# Nanobody swaps against UPF0215 protein A4E37_02273

The target was UPF0215 protein A4E37_02273 from Methanomicrobiales.

Target sequence: MHIAKKGLRVLGIAESFSSREYSILAGVVMRKDLRIDGVALSRITVGGTDATEGVLAIYRSLRRRDINVIFVSGCVIAWFNILDPASVFRETGVPVIVVTYEGSEGLAPDICRHFPGDAARLACYESLGERIPCTLPTGFTVYIRPFGLSPEAAFRLCQDFAMDGRIPEPLRVARLVARSVMRIS

Starting nanobody, numbered sequentially along the chain: QVQLVESGGGSVQAGGSLRLSCAASGNTSIIAVMGWFRQAPGKEREGVAALSTVDGGTYYADSVKGRFTVSLDNAKNTVYLQMNSLKPEDTALYYCAAARPDGGGGVGKPSYYAYWGQGTQVTVSA

Folding the sequences together gives this model.
Amino acid sequence: MHIAKKGLRVLGIAESFSSREYSILAGVVMRKDLRIDGVALSRITVGGTDATEGVLAIYRSLRRRDINVIFVSGCVIAWFNILDPASVFRETGVPVIVVTYEGSEGLAPDICRHFPGDAARLACYESLGERIPCTLPTGFTVYIRPFGLSPEAAFRLCQDFAMDGRIPEPLRVARLVARSVMRIS
Amino acid sequence: QVQLVESGGGSVQAGGSLRLSCAASGNTSIIAVMGWFRQAPGKEREGVAALSTVDGGTYYADSVKGRFTVSLDNAKNTVYLQMNSLKPEDTALYYCAAARPDGGGGVGKPSYYAYWGQGTQVTVSA
């Protein structure tokens, strides 16, 4: 099939470790054959509200029209800086899949404790919706939130980009890039 | 639930080494980050090192970089902190902590971690 051969391209976005006032986001453009053909970076504020803008900055700086899906490693990042994936989909027209790896106890009480009176942050967190479990070919379970595509399509994409572990490959590479940049900055 | 038990603390002269251990038990599959914190008398608890159980990535505070190494033994569900070239200012009560979220921002903040050990004392004499 001609369209399938031209290759689906995804943008994988992940955060660095950080104890500073900022965190690094890295974006990695990856083809379905796992070749990388783009990298971009942005900075977000630890404890801030700019995670959505940080993701959009990566997307826009790539100046690409051939990205079919955006994968993001988590949407509660940079210490309660909450990504709005629906807004990313609305602004770019590109479907978004948020991937997380652990069970959930919910973070609403923590948000209220650390950011008292911040109704907007809490509302953003509570609007993220439920996670859907996804069993990878490797036997690991991850949890996804799809925006702008069906759960079935998101599930297949996570499986297609899984290699040897629990982290889909565009996100695994993005995590490595973000952490490496953070270490030298 | 997850339980964390530290061991390996003690007294050592400046320039010496110690290895701390933190054994995790219970439902350890929900843990994405293991961290080490320390608290000196009269000071706030501060982050020392952390390790992702998802991909093995590490973080170090500037004050210990190059001297301390964090590592994980998956078979024993145990994280280690190898402390070399110890200084009197490293004297503190050291805590193991575990976090469920995989995000890396805020890794040095105590409130990011849901589970804590009781602490093990490290004393470095001049």

All structures and binding outcomes here were computed, and none was measured.

## CDR3 and the surface around target Trp79

The first variant swapped binder Gly108 to Asp and Ser111 to Phe. The glycine had grazed target Ser18 and Ser19, and the serine had rested on target Trp79. With both swaps, the complex was predicted to be less stable, so the starting design remained the current lead. Phe111 added contact with target His114, but hydrogen bonds to target Ser18 and Ser19 disappeared elsewhere, perhaps outweighing that gain.

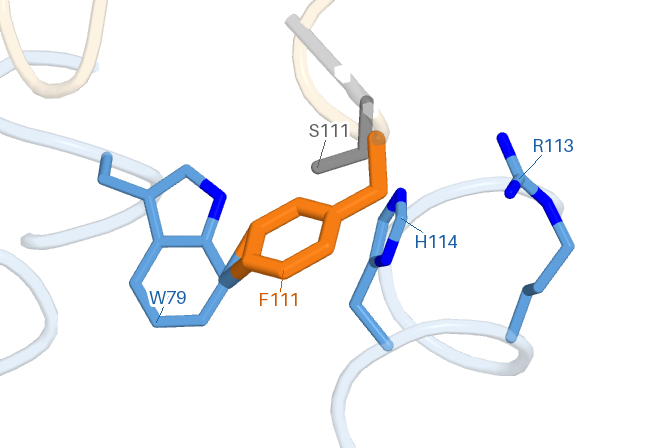
Binder Ser111 to Phe, with the old side chain gray, the new one orange, and target Trp79, Arg113 and His114 blue. Only one of the repeated predictions is pictured each time, with dashes for its possible hydrogen bonds; a bond that most other predictions lack is treated as absent in the text.

Next came binder Asp102 to Tyr and Gly104 to Ser. The aspartate had touched target Tyr101 and paired with Arg175, while the glycine's backbone had bonded to target Glu15 and Ser18. Bearing these swaps, the binder was predicted to bind more strongly, and it became the current lead.

Tyr102 lay against target Trp79, Phe80 and Leu107, made backbone bonds with the first two, and hydrogen-bonded to Asp110. Binder Ser104 bonded to target Glu15, Ser23 and the Ser16 backbone, and CDR1 gained contacts too. A ring on a hydrophobic patch and a small hydroxyl among polar groups both plausibly helped, though their shares could not be separated here.

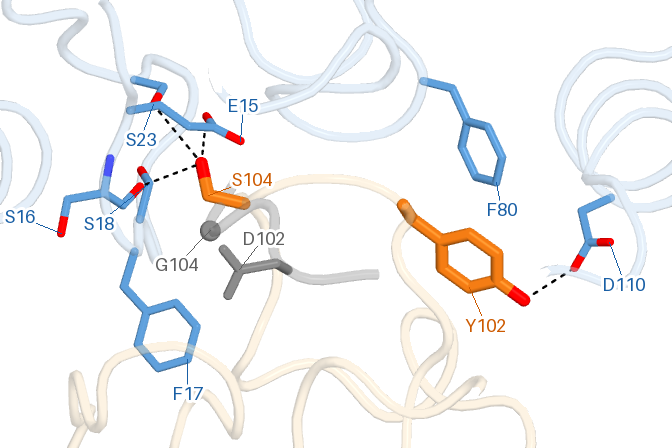
Binder Asp102 to Tyr and Gly104 to Ser, with target Glu15, Ser16, Ser23, Phe80 and Asp110.

Binder Arg100 to Val replaced a side chain that now formed a salt bridge with target Asp110 and bonded to the target Gly106 backbone. With valine introduced, the computed verdict was severe impairment. No reliable pose emerged, but a short hydrocarbon side chain could have supplied neither interaction.

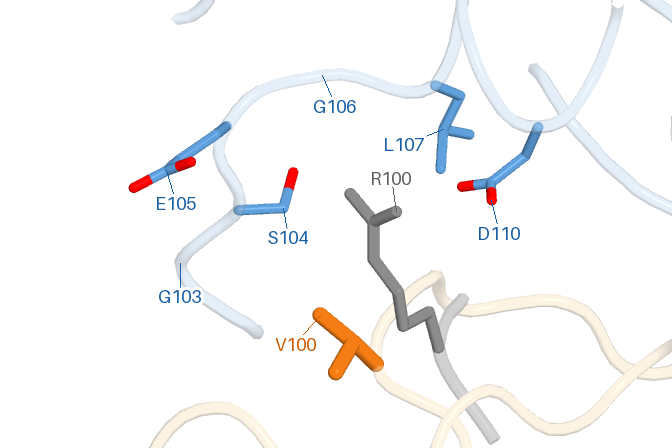
Binder Arg100 to Val, with target Glu105, Gly106, Leu107 and Asp110.

Binder Tyr102 to Phe removed the hydroxyl from the residue that touched target Trp79, Phe80 and Leu107 and bonded to Asp110. This rendered the modelled binder less potent than the current lead. The ring kept its neighbours, but the Asp110 hydrogen bond vanished, along with nearby backbone bonds to target Trp79 and Ser18. The hydroxyl probably helped seat the loop.

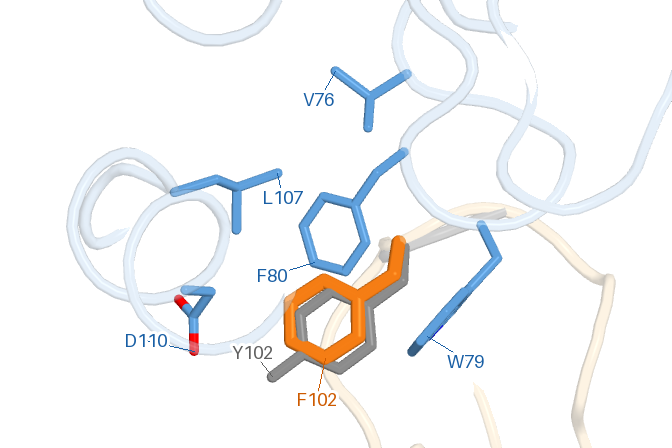
Binder Tyr102 to Phe, with target Trp79, Phe80, Leu107 and Asp110.

Another variant combined binder Pro101 to Trp with Tyr102 to His. Proline had leaned on target Glu102, and tyrosine on the patch around target Trp79. Once the binder acquired both, the complex was expected to be far less stable. Trp101 took over part of that patch, His102 bonded to target Arg175 instead, and CDR1 lost hydrogen bonds. The larger ring may have displaced its neighbour, although neither swap was tried alone.

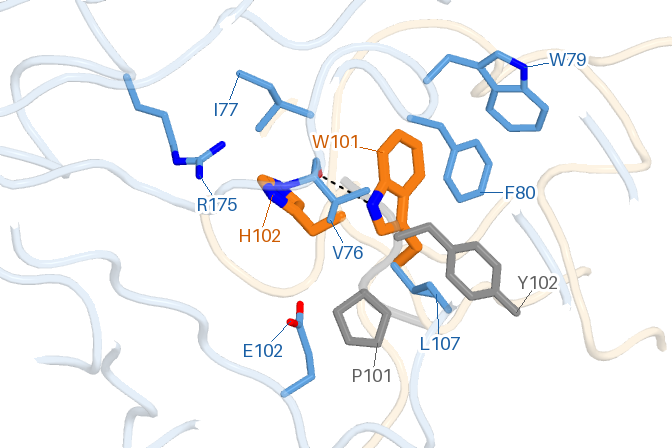
Binder Pro101 to Trp and Tyr102 to His, with the old binder overlaid on the new pose near target Val76, Trp79, Glu102 and Arg175.

## Small residues near target Glu15

Binder Ser104 to Arg altered the residue bonded to target Glu15, Ser16, Ser23 and Trp79. Carrying arginine, the binder was predicted to bind much less strongly. It could not be placed with confidence, and the likeliest explanation was lack of room, however attractive a positive charge beside glutamate might have looked.

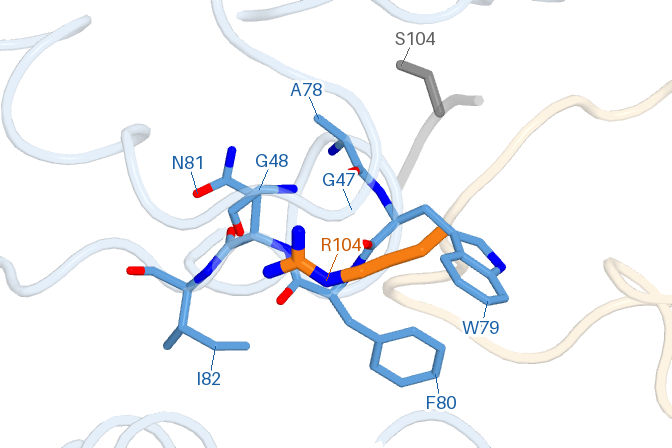
Binder Ser104 to Arg, overlaid on the earlier pose near target Ala78, Trp79, Phe80 and Asn81.

Binder Ala32 to Gly, in CDR1, came with Gly103 to Asp, in CDR3. The alanine had contacted target Glu102, and the glycine had skimmed target Glu15 and the stretch from Val76 to Trp79. The predicted verdict on this pair was a large impairment. Without a trustworthy pose the cause stayed open, though aspartate might have crowded the loop or repelled target Glu15.

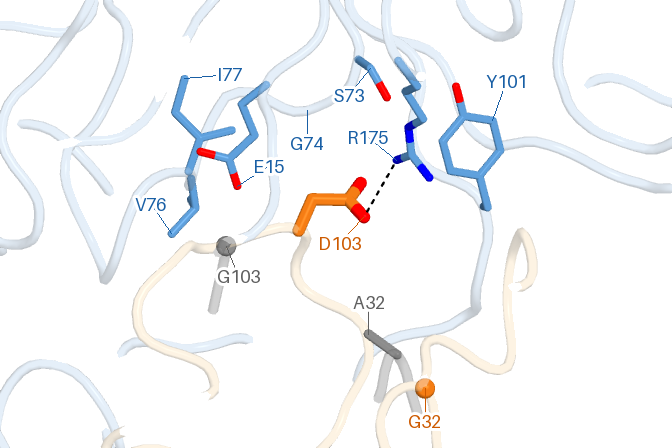
Binder Ala32 to Gly and Gly103 to Asp, with target Glu15, Val76, Ile77 and Tyr101.

## Contacts with target Tyr101, Trp79 and Asp110

Binder Val54 to Pro and Tyr112 to Ile changed a CDR2 contact with target Tyr101 and Ile167 and a CDR3 contact with target Trp79. Together they left the binder less potent in the prediction. Ile112 still reached Trp79, but Pro54 lost Ile167, and CDR3 lost backbone bonds to target Trp79 and Ser18. Reduced packing or proline's constrained backbone could have been responsible.

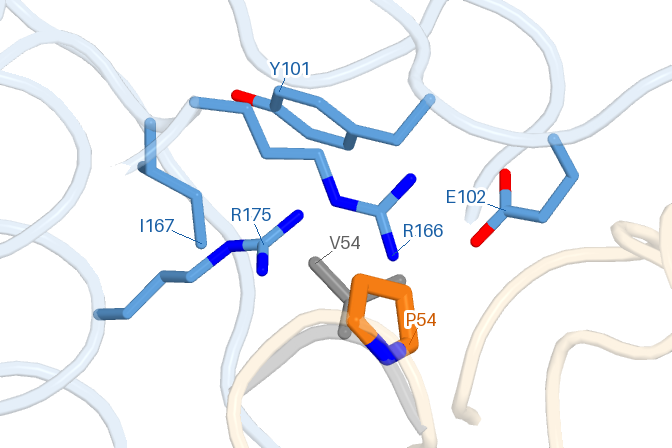
Binder Val54 to Pro, with target Tyr101, Arg166 and Ile167.

Binder Tyr102 to Phe was then paired with Ser104 to Ala, removing the hydroxyls that had bonded to target Asp110 and to target Glu15, Ser16 and Ser23. Given both swaps, the modelled complex was far less stable. Both positions still packed against the target, but their side-chain hydrogen bonds were gone. Since the drop exceeded that for Phe102 alone, the serine hydroxyl probably mattered in its own right.

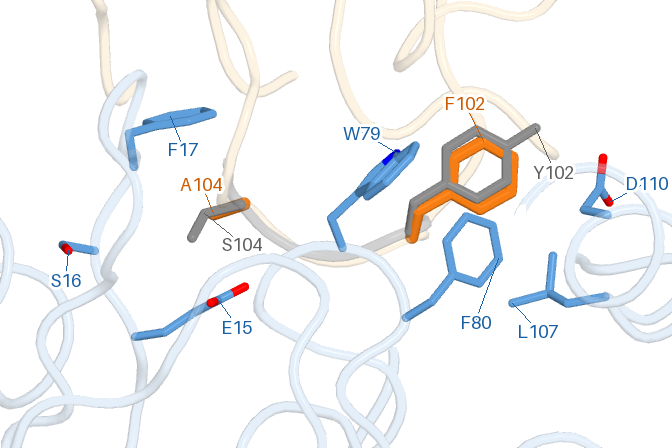
Binder Tyr102 to Phe and Ser104 to Ala, with target Glu15, Phe17, Trp79 and Asp110.

Binder Arg100 to Lys and Tyr102 to Asp changed two partners of target Asp110, one of which also covered target Trp79, Phe80 and Leu107. Bearing the pair, the binder was expected to bind far more weakly. Lysine kept the salt bridge but not the bond to target Gly106, and Asp102 touched only Leu107. A carboxylate seemed poorly suited to a hydrophobic patch bordered by another acid.

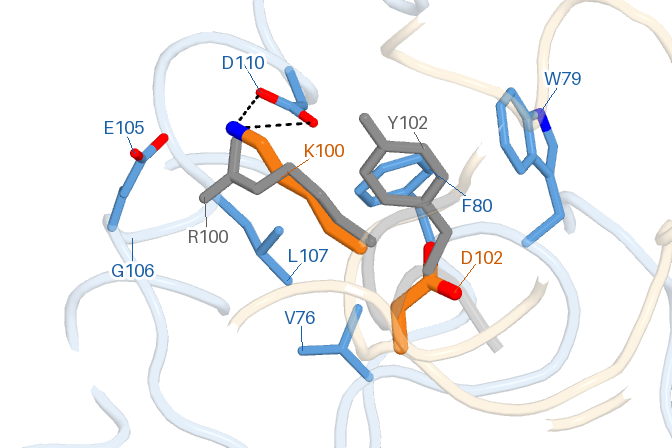
Binder Arg100 to Lys and Tyr102 to Asp, with target Trp79, Phe80, Gly106, Leu107 and Asp110.

## CDR1 beside target Gly103

Binder Ser29 to Phe enlarged a residue whose backbone had bonded to that of target Gly103. When it was introduced, the computed verdict was a steep loss of binding. There was no dependable pose to explain this, though the ring may have kept the two backbones apart.

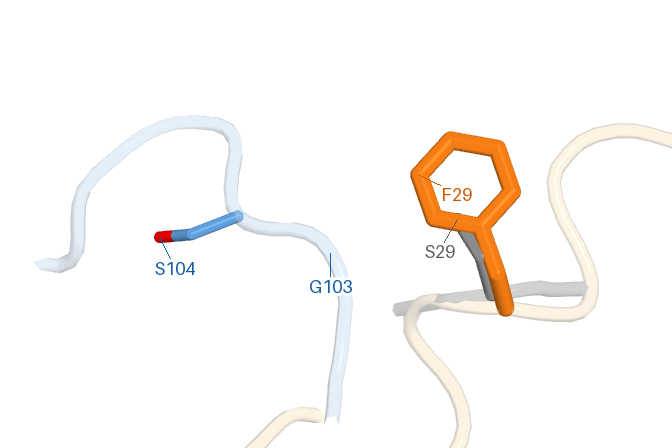
Binder Ser29 to Phe, overlaid on the earlier pose beside target Gly103 and Ser104.

## CDR2 and CDR3 around target Phe17

Binder Gly57 to Ala added a methyl group where CDR2 had only brushed target Phe17 and Arg179. It made the binder more potent in the prediction and was carried forward in the current lead. Ala57 packed against both residues, suggesting that the methyl filled a small gap. CDR3 also gained contacts with target Ser18 and Ser19, plus a salt bridge from binder Lys109 to target Glu21.

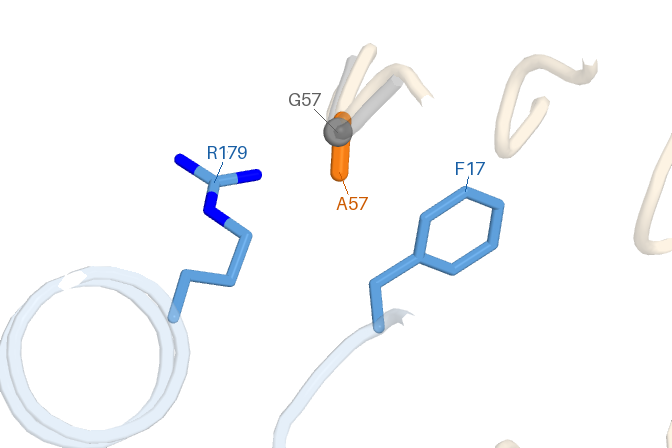
Binder Gly57 to Ala, with target Phe17 and Arg179.

Binder Leu51 to Lys accompanied Gly103 to Tyr. Both old residues had made only glancing contact, leucine with target Phe17 and glycine with target Glu15 and Val76 through Trp79. With these acquired, the complex was predicted to be much less stable. The binder sat differently, with Lys51 lacking any steady target contact and Tyr103 on the patch that binder Tyr102 had used. Bulk at position 103 may have been incompatible with the earlier pose, but lysine's part was unresolved.

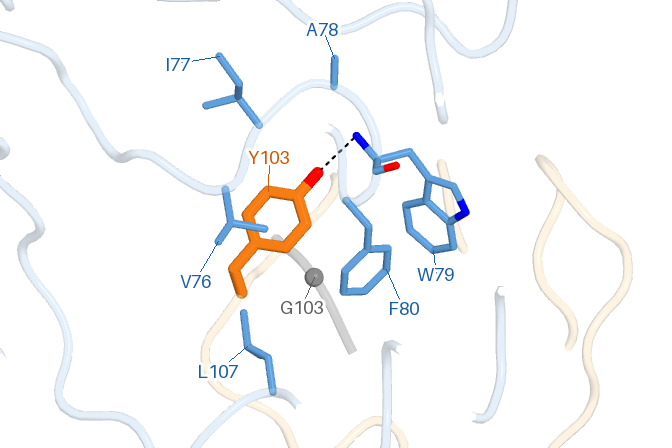
Binder Gly103 to Tyr, with the old binder overlaid on the new pose near target Val76, Ile77, Trp79, Phe80 and Leu107.

Binder Ala57 to Val was combined with Tyr102 to Phe. Alanine had sat against target Phe17 and Arg179, while tyrosine had linked the hydrophobic patch to target Asp110. Carrying both, the modelled binder bound far less strongly. Its pose changed, putting Val57 against target Arg113 and His114 and leaving Phe102 without Asp110. Phe102 alone had cost less in the previous lead, hinting that branched valine also fitted poorly.

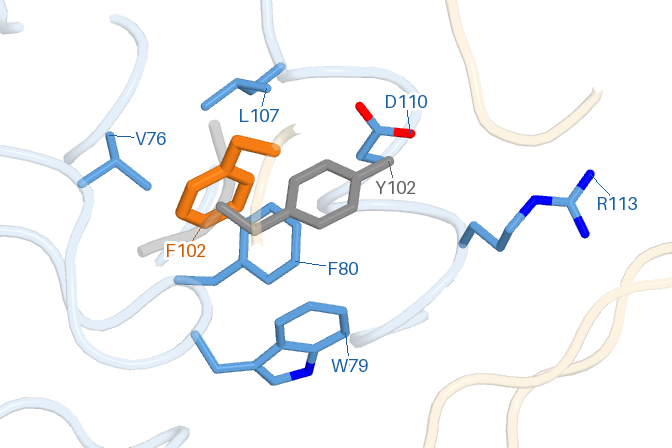
Binder Tyr102 to Phe, with target Trp79, Phe80, Leu107, Asp110 and Arg113.

Binder Asp55 to Gly removed the CDR2 carboxylate that had bridged target Arg175 and Arg179. With glycine in place, the predicted verdict was major impairment. No convincing pose was found, consistent with those salt bridges anchoring CDR2, although added flexibility could also have contributed.

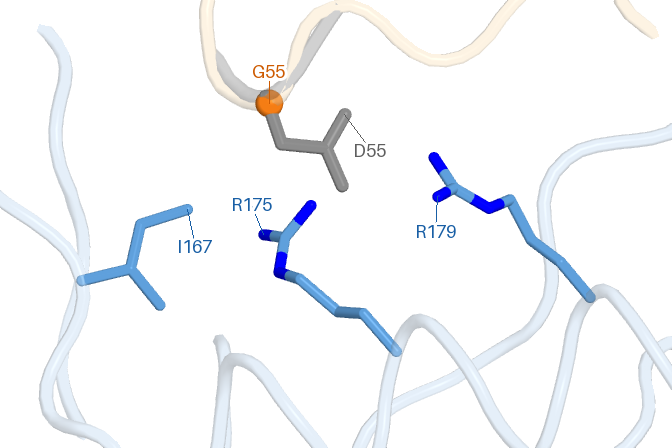
Binder Asp55 to Gly, overlaid on the earlier pose near target Ile167, Arg175 and Arg179.

## CDR3 near target His114

Binder Ser111 to Gly trimmed a residue that lightly touched target Trp79 and His114. The swap left predicted potency about equal to that of the current lead and was not kept. Glycine made the same faint contacts, so the serine side chain probably contributed little.

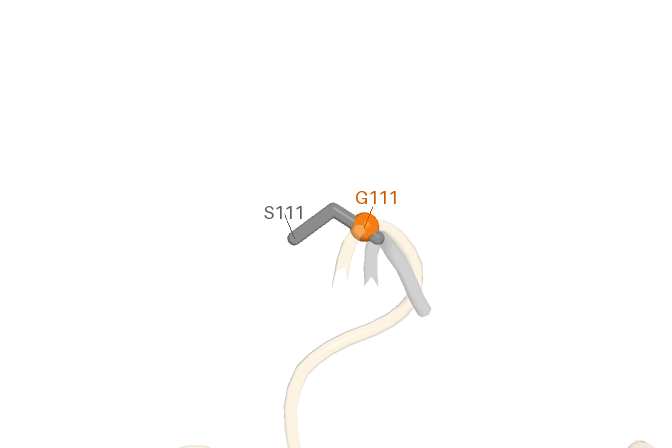
Binder Ser111 to Gly, with no target residue near enough to draw.

## The whole interface

The best design carried binder Gly57 to Ala, Asp102 to Tyr and Gly104 to Ser. It was predicted to bind far better than the start, with a confidently modelled interface.

Final sequence: QVQLVESGGGSVQAGGSLRLSCAASGNTSIIAVMGWFRQAPGKEREGVAALSTVDGATYYADSVKGRFTVSLDNAKNTVYLQMNSLKPEDTALYYCAAARPYGSGGVGKPSYYAYWGQGTQVTVSA

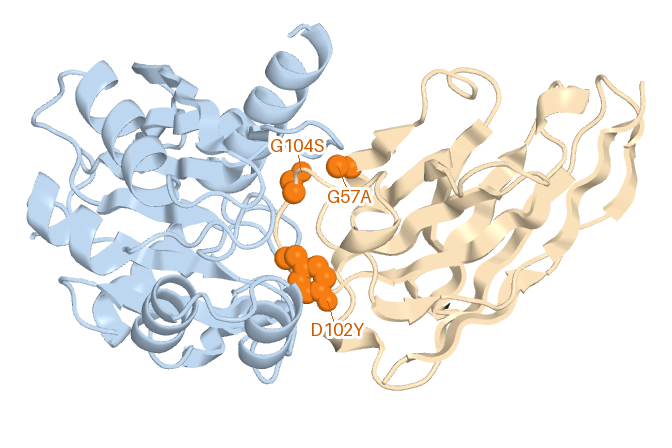
The final complex, with the target pale blue, the binder pale orange and the changed side chains as orange spheres.

In CDR3, the predictions favored arginine at binder position 100 to reach target Asp110, and tyrosine at 102 to cover target Trp79, Phe80 and Leu107 while bonding to that same acid. At binder position 104 they favored a small hydroxyl facing target Glu15. In CDR2, they favored an acid at 55 for target Arg175 and Arg179, and a methyl at 57 against target Phe17.

They disfavored stripping those charges or hydroxyls, or placing bulky residues at binder positions 29 and 104. Keeping binder Val54, Pro101 and Gly103 and avoiding branching at 57 also looked prudent, though that evidence came only from paired swaps.